The target was an ArnR1-like winged helix-turn-helix domain-containing protein from Thermoprotei: MDKRSNSISIDLNVIFRILDVISDQQPHIVNEITAKAGLSKATAVKYIPLLELLGLVEIRGRKPKRVLITEKGLRIYTEMLKLYGLLGIQVP

The starting binder was a nanobody of 124 residues: QVKLEESGGGSVQTGGSLRLTCAASGRTSSLGYVGWFRQAPGKEREFVSGIHLRVGLPGYADSVKGRFTISRDNAKNTVDLQMNSLKPEDTAIYYCAAAERPVFAKRAGDYEYWGQGTQVTVSS

Folding the sequences together gives this model.
Amino acid sequence: MDKRSNSISIDLNVIFRILDVISDQQPHIVNEITAKAGLSKATAVKYIPLLELLGLVEIRGRKPKRVLITEKGLRIYTEMLKLYGLLGIQVP
Amino acid sequence: QVKLEESGGGSVQTGGSLRLTCAASGRTSSLGYVGWFRQAPGKEREFVSGIHLRVGLPGYADSVKGRFTISRDNAKNTVDLQMNSLKPEDTAIYYCAAAERPVFAKRAGDYEYWGQGTQVTVSS
């Protein structure tokens, strides 16, 4: 039982999957992101505010909220692609 | 859905250059990656080069690094392979392939769409 030790852990693959969906630089609503990234809605609701805090996405509007990748977000996405390429693995 | 058409193949002497173009048509907005493969007689189809369409990140097989350059033009829906310093070992049918969501797709099985192929012949 290790829930307390992992309560603040960040799954970089979840970040990558969200950024991958929005890498077309178009606005996306949350339900679209969850469907395309293969994430639960709970996971997306947890991570999207984190990505906004980190400056990787911008949230616009209220009904519906639209998520747009930032310039920093696109740079981070590109570096993650380079890292996965160096490791020689295919990411889902 | 998506149609890929290669052009620019032909015959050249050792040390020469060729430029291949892959033109995509149809529902191209769904494409995330374009790759070039080649197949010499009696050999398996092998990865040559590829490019991530959203960020322009290129990749190359070791045998072509420094000699081949891949580039994209998203406005024209084309991907070009500039092949310099060609060797007889580069002789093959070159295929353009495309996939919707591959990351580092170096296996032929990772691609959903294929062109008809264009012959490249390098003589000594």
């Amino acid at each position: 039982m290790d829930k307390r030790s992992n309560s603040i852990s960040i799954d970089l693959n979840v970040i990558f999957r969200i950024l991958d969906v929005i890498s077309d630089q178009q606005p996306h609503i949350v339900n679209e992101i969850t469907a395309k990234a293969g994430l639960s809605k709970a996971t997306a609701v947890k991570y999207i505010p984190l990505l906004e805090l980190l400056g990787l996405v911008e949230i616009r509007g209220r009904k519906p909220k639209r998520v747009l990748i930032t310039e920093k977000g696109l740079r981070i996405y590109t570096e993650m692609l380079k890292l996965y390429g160096l490791l020689g693995i295919q990411v889902p | 859905q998506v149609k890929l058409e290669e052009s620019g193949g032909g015959s050249v002497q050792t040390g020469g250059s060729l430029r291949l173009t892959c033109a995509a048509s149809g529902r191209t907005s769904s494409l995330g990656y374009v790759g070039w493969f080649r197949q010499a007689p009696g050999k398996e189809r092998e990865f040559v080069s590829g490019i991530h369409l959203r960020v322009g990140l290129p990749g190359y097989a070791d045998s072509v690094k420094g000699r081949f350059t891949i580039s994209r033009d998203n406005a024209k829906n084309t991907v070009d392979l500039q092949m310099n310093s060609l060797k007889p070992e580069d002789t093959a049918i070159y295929y353009c392939a495309a996939a919707e969501r591959p990351v580092f797709a170096k296996r032929a099985g990772d691609y959903e769409y294929w062109g008809q192929g264009t012959q490249v012949t390098v003589s000594s």

The site lay mainly on the target's helices, with a polar patch at D20, S23 and D24 and a more hydrophobic stretch from L74 to G85. In the nanobody's CDR2 loop, H52 lay against target Y77 and L81, V55 against L74 and Y77, and L57 against L81 and K82, while R54 reached the polar patch. In CDR3, R101 formed a salt bridge with target D20, and F104 covered target L81, Y84 and G85.

All substitutions were in the nanobody, numbered sequentially rather than by an antibody scheme. Each trial was built on and compared with the best design so far, called the reference. The structures and binding effects described here are computational predictions, and experiments would be needed to confirm them.

Trial 1 introduced G32R in CDR1, and the predicted effect was strongly positive. Glycine had made no lasting contact, whereas arginine lay against target D20 and formed a salt bridge with it. A long, positively charged side chain suits an exposed carboxylate, which probably explained much of the gain. CDR3 also made new contacts, P102 with target F16 and V103 with target Y84. This variant became the reference.

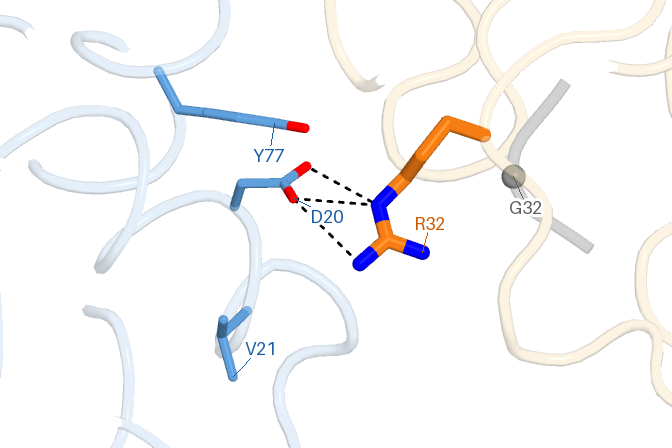
G32R, with the old residue in gray, the new side chain in orange, and target D20, V21 and Y77 in blue. Each close-up shows one of several predicted models, with close polar atoms joined by dashes; some don't hold up in repeat predictions, and the text doesn't count them.

Trial 2 combined H52N/F104I and left predicted binding about the same. The smaller asparagine kept the contact with target L81 but gave up histidine's hydrogen bond and packing with target Y77. At binder position 104, either side chain only grazed target Q90. Binder L57 gained contact with target L81, while binder R101 and V103 lost theirs with Q90. Gains and losses may have balanced, and neither substitution was kept.

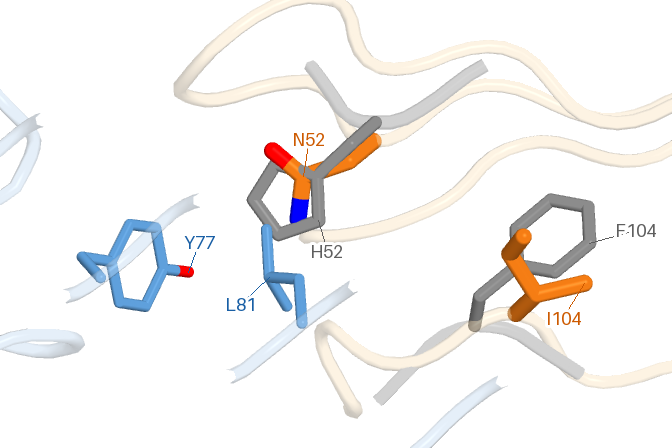
H52N/F104I, shown with target Y77 and L81.

In trial 3, A99Q had an essentially neutral predicted effect. Neither alanine nor the longer, polar glutamine made a consistent contact from this CDR3 position, so the added amide apparently found no partner on the target. The reference was unchanged.

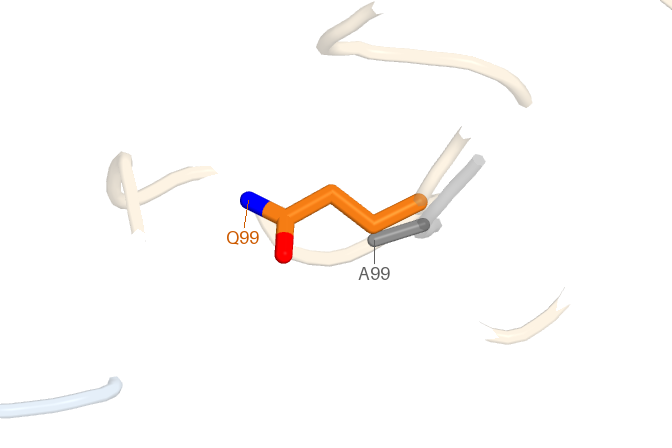
A99Q, with no target residue near enough to be drawn.

Trial 4 paired H52N/A99Q, which was predicted to improve binding. Binder N52 again let go of target Y77 and stayed against L81, and binder Q99 just brushed target Q90. The nanobody's L57 and P102 both gained contact with target L81, although V103 lost its contact with target Q90. Fuller burial of the target leucine was a plausible source of the benefit. Since A99Q alone had been neutral and H52N had not been tried alone, the credit belonged to the pair. Both joined G32R in the reference.

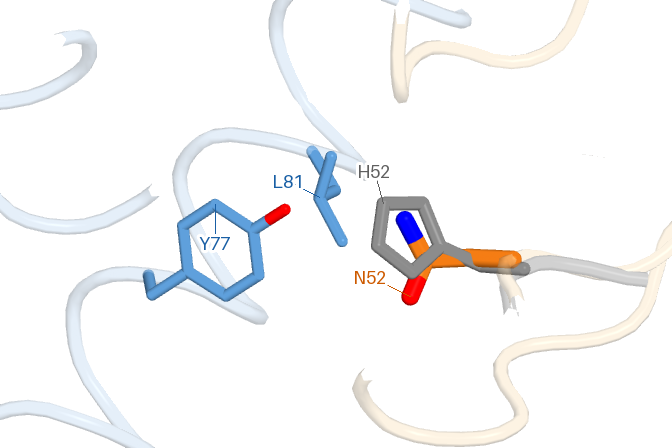
H52N beside target Y77 and L81.

Trial 5 made P102D in CDR3, with a strongly negative predicted effect. Proline had rested against target F16, D20 and L81. Aspartate lost this packing and placed a negative charge near that of target D20, and binder R32 no longer lay closely against D20 either. Charge repulsion and the loss of a compact nonpolar ring probably both contributed. Proline was retained.

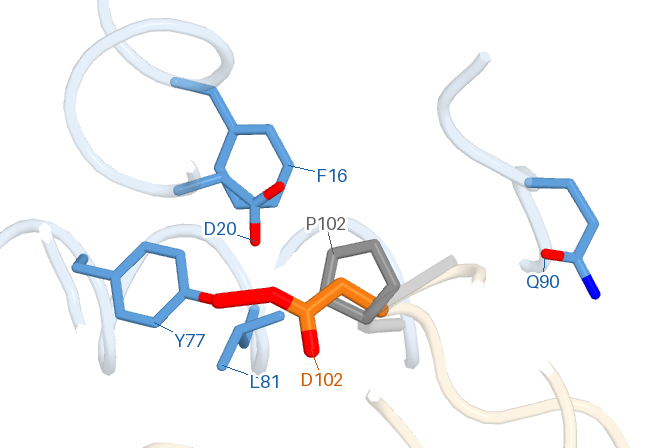
P102D among target F16, D20, Y77, L81 and Q90.

L57W, in trial 6, was predicted to impair binding. Leucine at this CDR2 position had touched both L81 and K82 of the target, but tryptophan touched only K82. The broad, rigid indole seemed to fit the helix surface less well than a branched aliphatic chain, despite offering more hydrophobic area. The reference kept leucine.

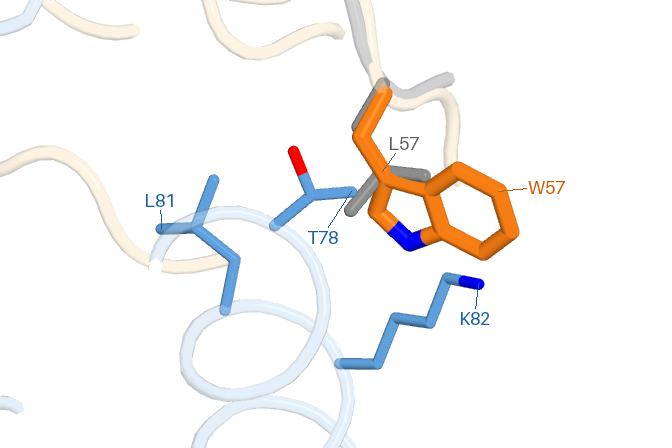
L57W beside target T78, L81 and K82.

Trial 7 tested F104I alone, and the predicted effect was positive. Both phenylalanine and isoleucine lay against target G85, so the contacts did not explain the gain. Glycine leaves the helix backbone exposed, and the smaller side chain may simply have sat there more comfortably. The reference now carried G32R/H52N/A99Q/F104I.

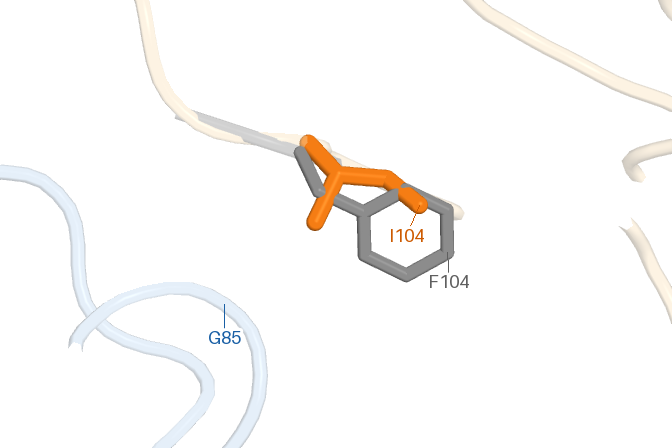
F104I next to target G85.

In trial 8, the reversion R32G was predicted to impair binding severely. Glycine lost the salt bridge and packing with target D20. Binder R54 formed its own salt bridge to D20 and touched target Y77, but gave up its hydrogen bonds to the target's D20 backbone and S23, along with its contact with D24. One arginine apparently could not do the work of both, and R32 stayed.

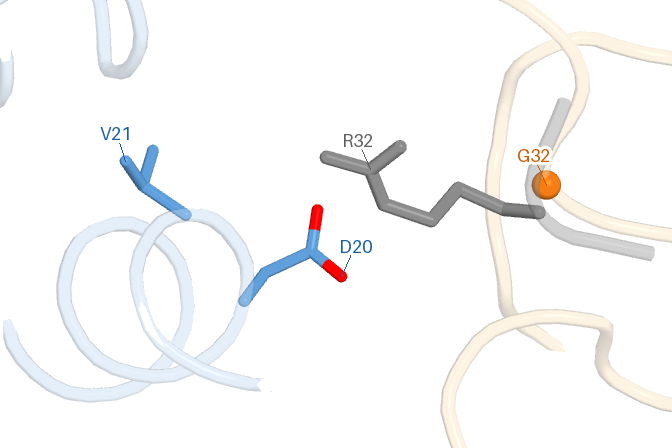
R32G with target D20 and V21.

Trial 9 introduced N52W/R54V in CDR2, and the predicted effect was strongly negative. In the reference, N52 touched target L81, while R54 hydrogen-bonded to the target's D20 backbone and S23 and lay along S23 and D24. The variant could not be placed reliably on the target, so its contacts were unknown. Valine's side chain cannot form such hydrogen bonds, and tryptophan may have crowded the helix, but their effects could not be separated. Both were discarded.

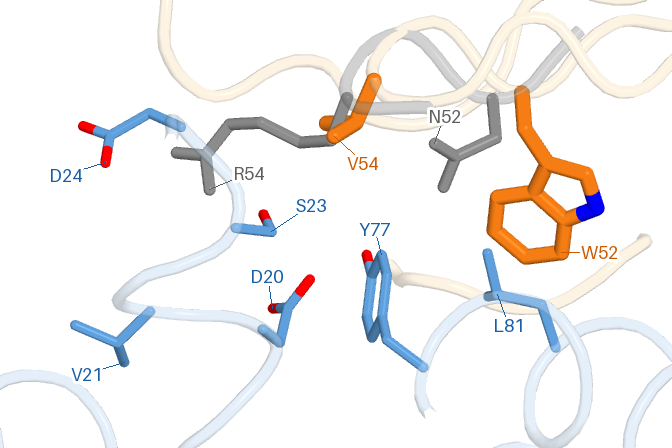
N52W/R54V, shown with target D20, V21, S23, D24, Y77 and L81.

For P102F, in trial 10, the predicted effect was large and negative. Phenylalanine left proline's place against target F16, D20 and L81 and met V91 and P92 at the end of the target chain. Binder V103 gained a backbone hydrogen bond to target V91 and packing with V91 and L81, but lost Y84. Binder R32 and I104 also lost their packing with target D20 and G85, respectively. The larger ring appeared to force a different arrangement whose new contacts did not repay the old, and it was not kept.

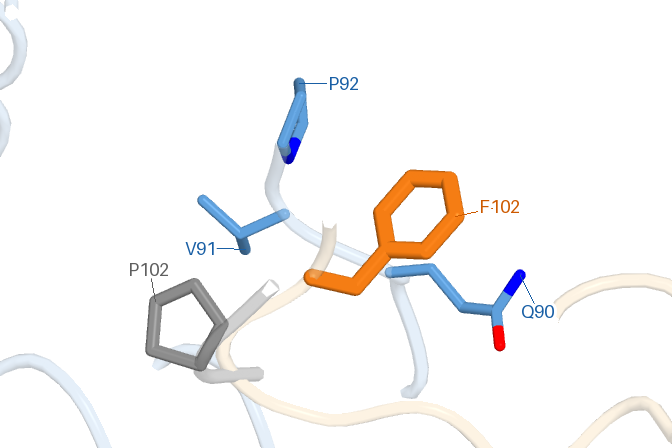
P102F with target Q90, V91 and P92, the old binder laid onto the new pose.

Trial 11 made R54Y, which was predicted to impair binding greatly. Tyrosine still lay against target S23 and D24 but did not reproduce arginine's hydrogen bonds to S23 and the D20 backbone. Packing was also lost between binder R32 and target D20, and between binder V103 and target F16. Covering this polar patch seemed insufficient without the reach and hydrogen-bond donors of arginine, which remained in the reference.

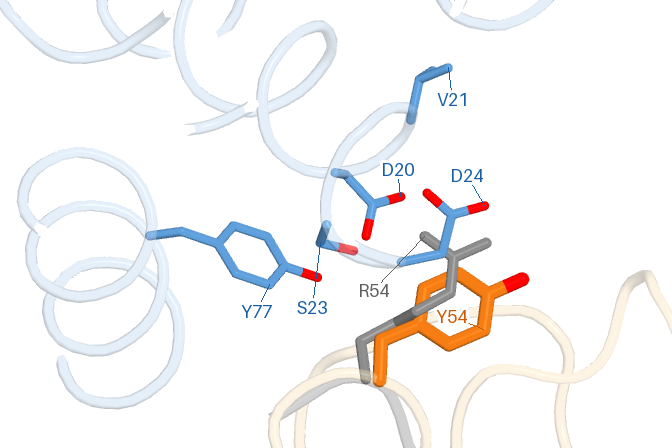
R54Y near target D20, V21, S23, D24 and Y77.

Predicted binding changed little with R101P in trial 12. Binder R101, which had paired with target D20 in the starting design, lay against target Q90 in the reference, and proline preserved that contact. The positive charge therefore appeared dispensable in this setting. With no clear gain, the reference stood.

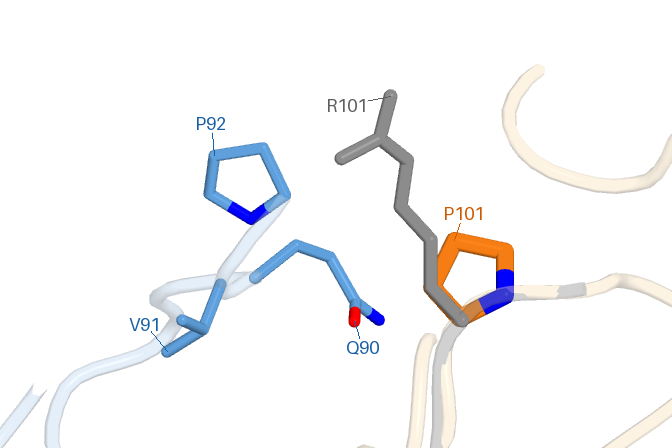
R101P beside target Q90, V91 and P92.

Trial 13 tested A105I in CDR3, with a strongly negative predicted effect. Alanine had only skimmed target Q90. Isoleucine pressed against target G88 and Q90, and binder Q99 gained a hydrogen bond to Q90, but binder I104 lost its contact with target G85. The extra bulk may have lifted the neighboring residue off the helix, a cost the added contacts did not offset. Alanine was retained.

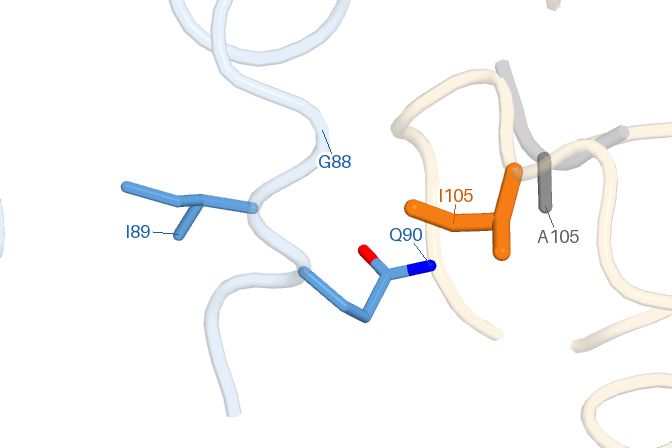
A105I beside target G88, I89 and Q90.

The reversion N52H, in trial 14, was predicted to impair binding substantially. Histidine recovered its hydrogen bond and packing with target Y77 and still touched L81. However, binder L57 and P102 both lost target L81, and binder I104 lost target G85. This trial isolated position 52 and suggested that the smaller asparagine was valuable for letting other residues settle against the helix, even at the price of a hydrogen bond. N52 stayed.

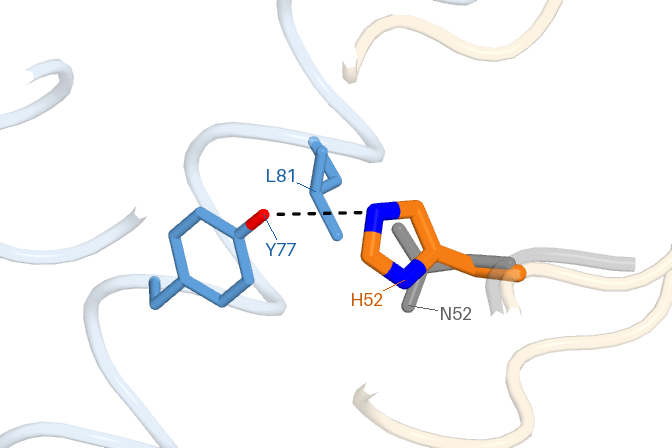
N52H with target Y77 and L81.

Trial 15 combined R32Y/V55I, and the predicted effect was strongly negative. In the reference, R32 formed the salt bridge with target D20 and V55 lay against target Y77. No dependable model of the variant complex emerged. Losing the charge was a likely cause, given the result for R32G, but a contribution from the larger isoleucine could not be excluded. Neither substitution was carried forward.

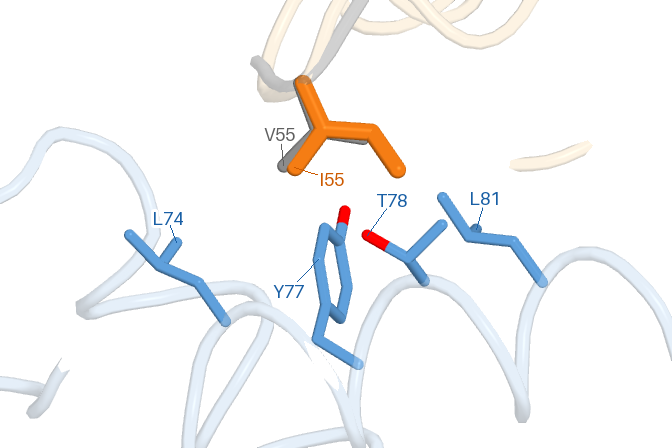
V55I with target L74, Y77, T78 and L81, the variant laid onto the earlier design's pose.

In trial 16, R101N was predicted to leave binding much as it was. Asparagine kept the contact with target Q90 and added a hydrogen bond to the backbone of target V91. Such a bond near a chain end may earn little, because it replaces bonds to water and can restrain a mobile segment. The reference kept arginine.

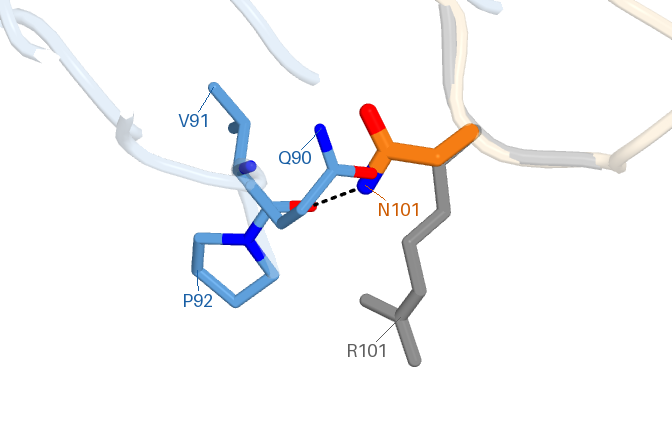
R101N near target Q90, V91 and P92.

Trial 17 introduced R32G/P102G, a pair predicted to impair binding severely. Binder position 32 lost its hold on target D20, and position 102 exchanged its packing with target F16, D20 and L81 for a backbone hydrogen bond to D20. Binder N52 gained a hydrogen bond to target Y77, and binder R101 met target P92 and bonded to its backbone, while binder I104 left target G85. These scattered bonds apparently could not replace the missing side chains. Because R32G alone had been very damaging, the share due to P102G was uncertain. The pair was dropped.

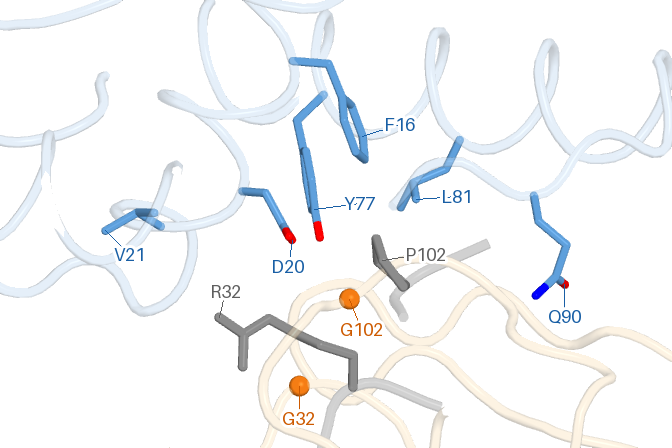
R32G/P102G among target F16, D20, V21, Y77, L81 and Q90.

With R32G/I104F, in trial 18, the predicted effect was strongly negative. Glycine again made no stable contact with target D20, and binder R54 lost its hydrogen bond to that residue's backbone, although binder R101 gained one to the backbone of target V91. Phenylalanine touched target G85 as isoleucine had. Earlier single substitutions had favored both R32 and I104, so both reversions may have contributed, and neither was kept.

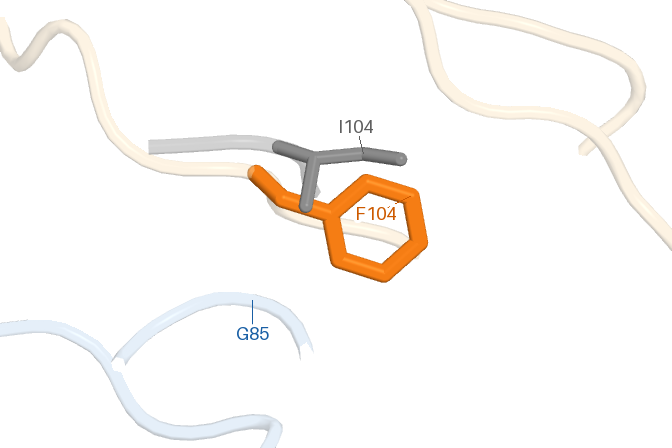
I104F next to target G85.

Trial 19 made Q99L/R101K, and the predicted effect was about neutral. Leucine grazed target Q90 as glutamine had, and lysine took over arginine's contact with the same residue. Binder V103 lost its contact with target F16 without an evident net cost. Neither the amide at position 99 nor the guanidinium at 101 seemed essential, and the reference was unchanged.

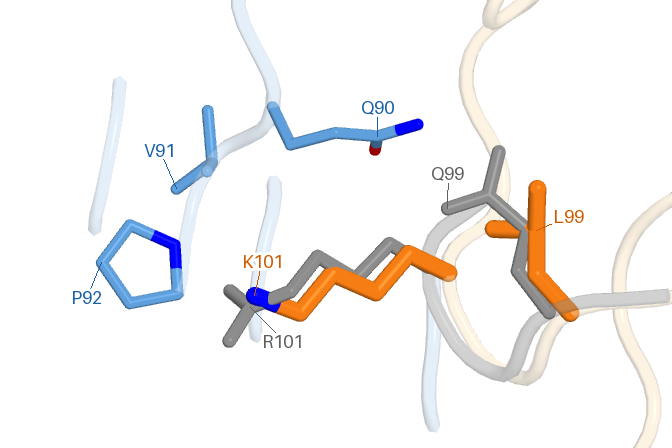
Q99L/R101K beside target Q90, V91 and P92.

The best design overall came from trial 7, carried G32R/H52N/A99Q/F104I, and was predicted to bind far better than the starting nanobody, with a confidently modelled interface: QVKLEESGGGSVQTGGSLRLTCAASGRTSSLRYVGWFRQAPGKEREFVSGINLRVGLPGYADSVKGRFTISRDNAKNTVDLQMNSLKPEDTAIYYCAAQERPVIAKRAGDYEYWGQGTQVTVSS

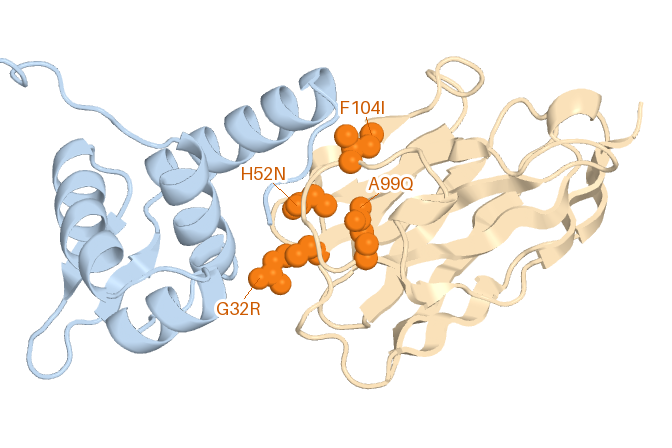
The whole final complex, with the target in pale blue, the binder in pale orange, and the side chains that differ from the start as orange spheres.

The predictions favored a binder that met the target's polar patch with arginines at positions 32 and 54. R32 supplied the salt bridge to target D20, while R54 donated hydrogen bonds to the target's D20 backbone and S23. Every variant that removed either was predicted to bind far worse.

On the hydrophobic surface, the predictions favored side chains of modest size. Binder N52, L57 and P102 gathered around target L81, with the proline also meeting F16 and D20. Binder V55 lay against target Y77, V103 against target F16 and Y84, and I104 against target G85, although neither valine was varied alone. The choices to avoid were histidine at binder position 52, tryptophan at 57, phenylalanine at 102 or 104, isoleucine in place of the small A105, and a negative charge at 102, beside target D20. Binder position 101 tolerated varied side chains, and 99 accepted leucine alongside K101. Extra contacts with the target's tail, from G88 to P92, brought no predicted gain in the variants of the best design, and accompanied large losses when packing against the helices was given up.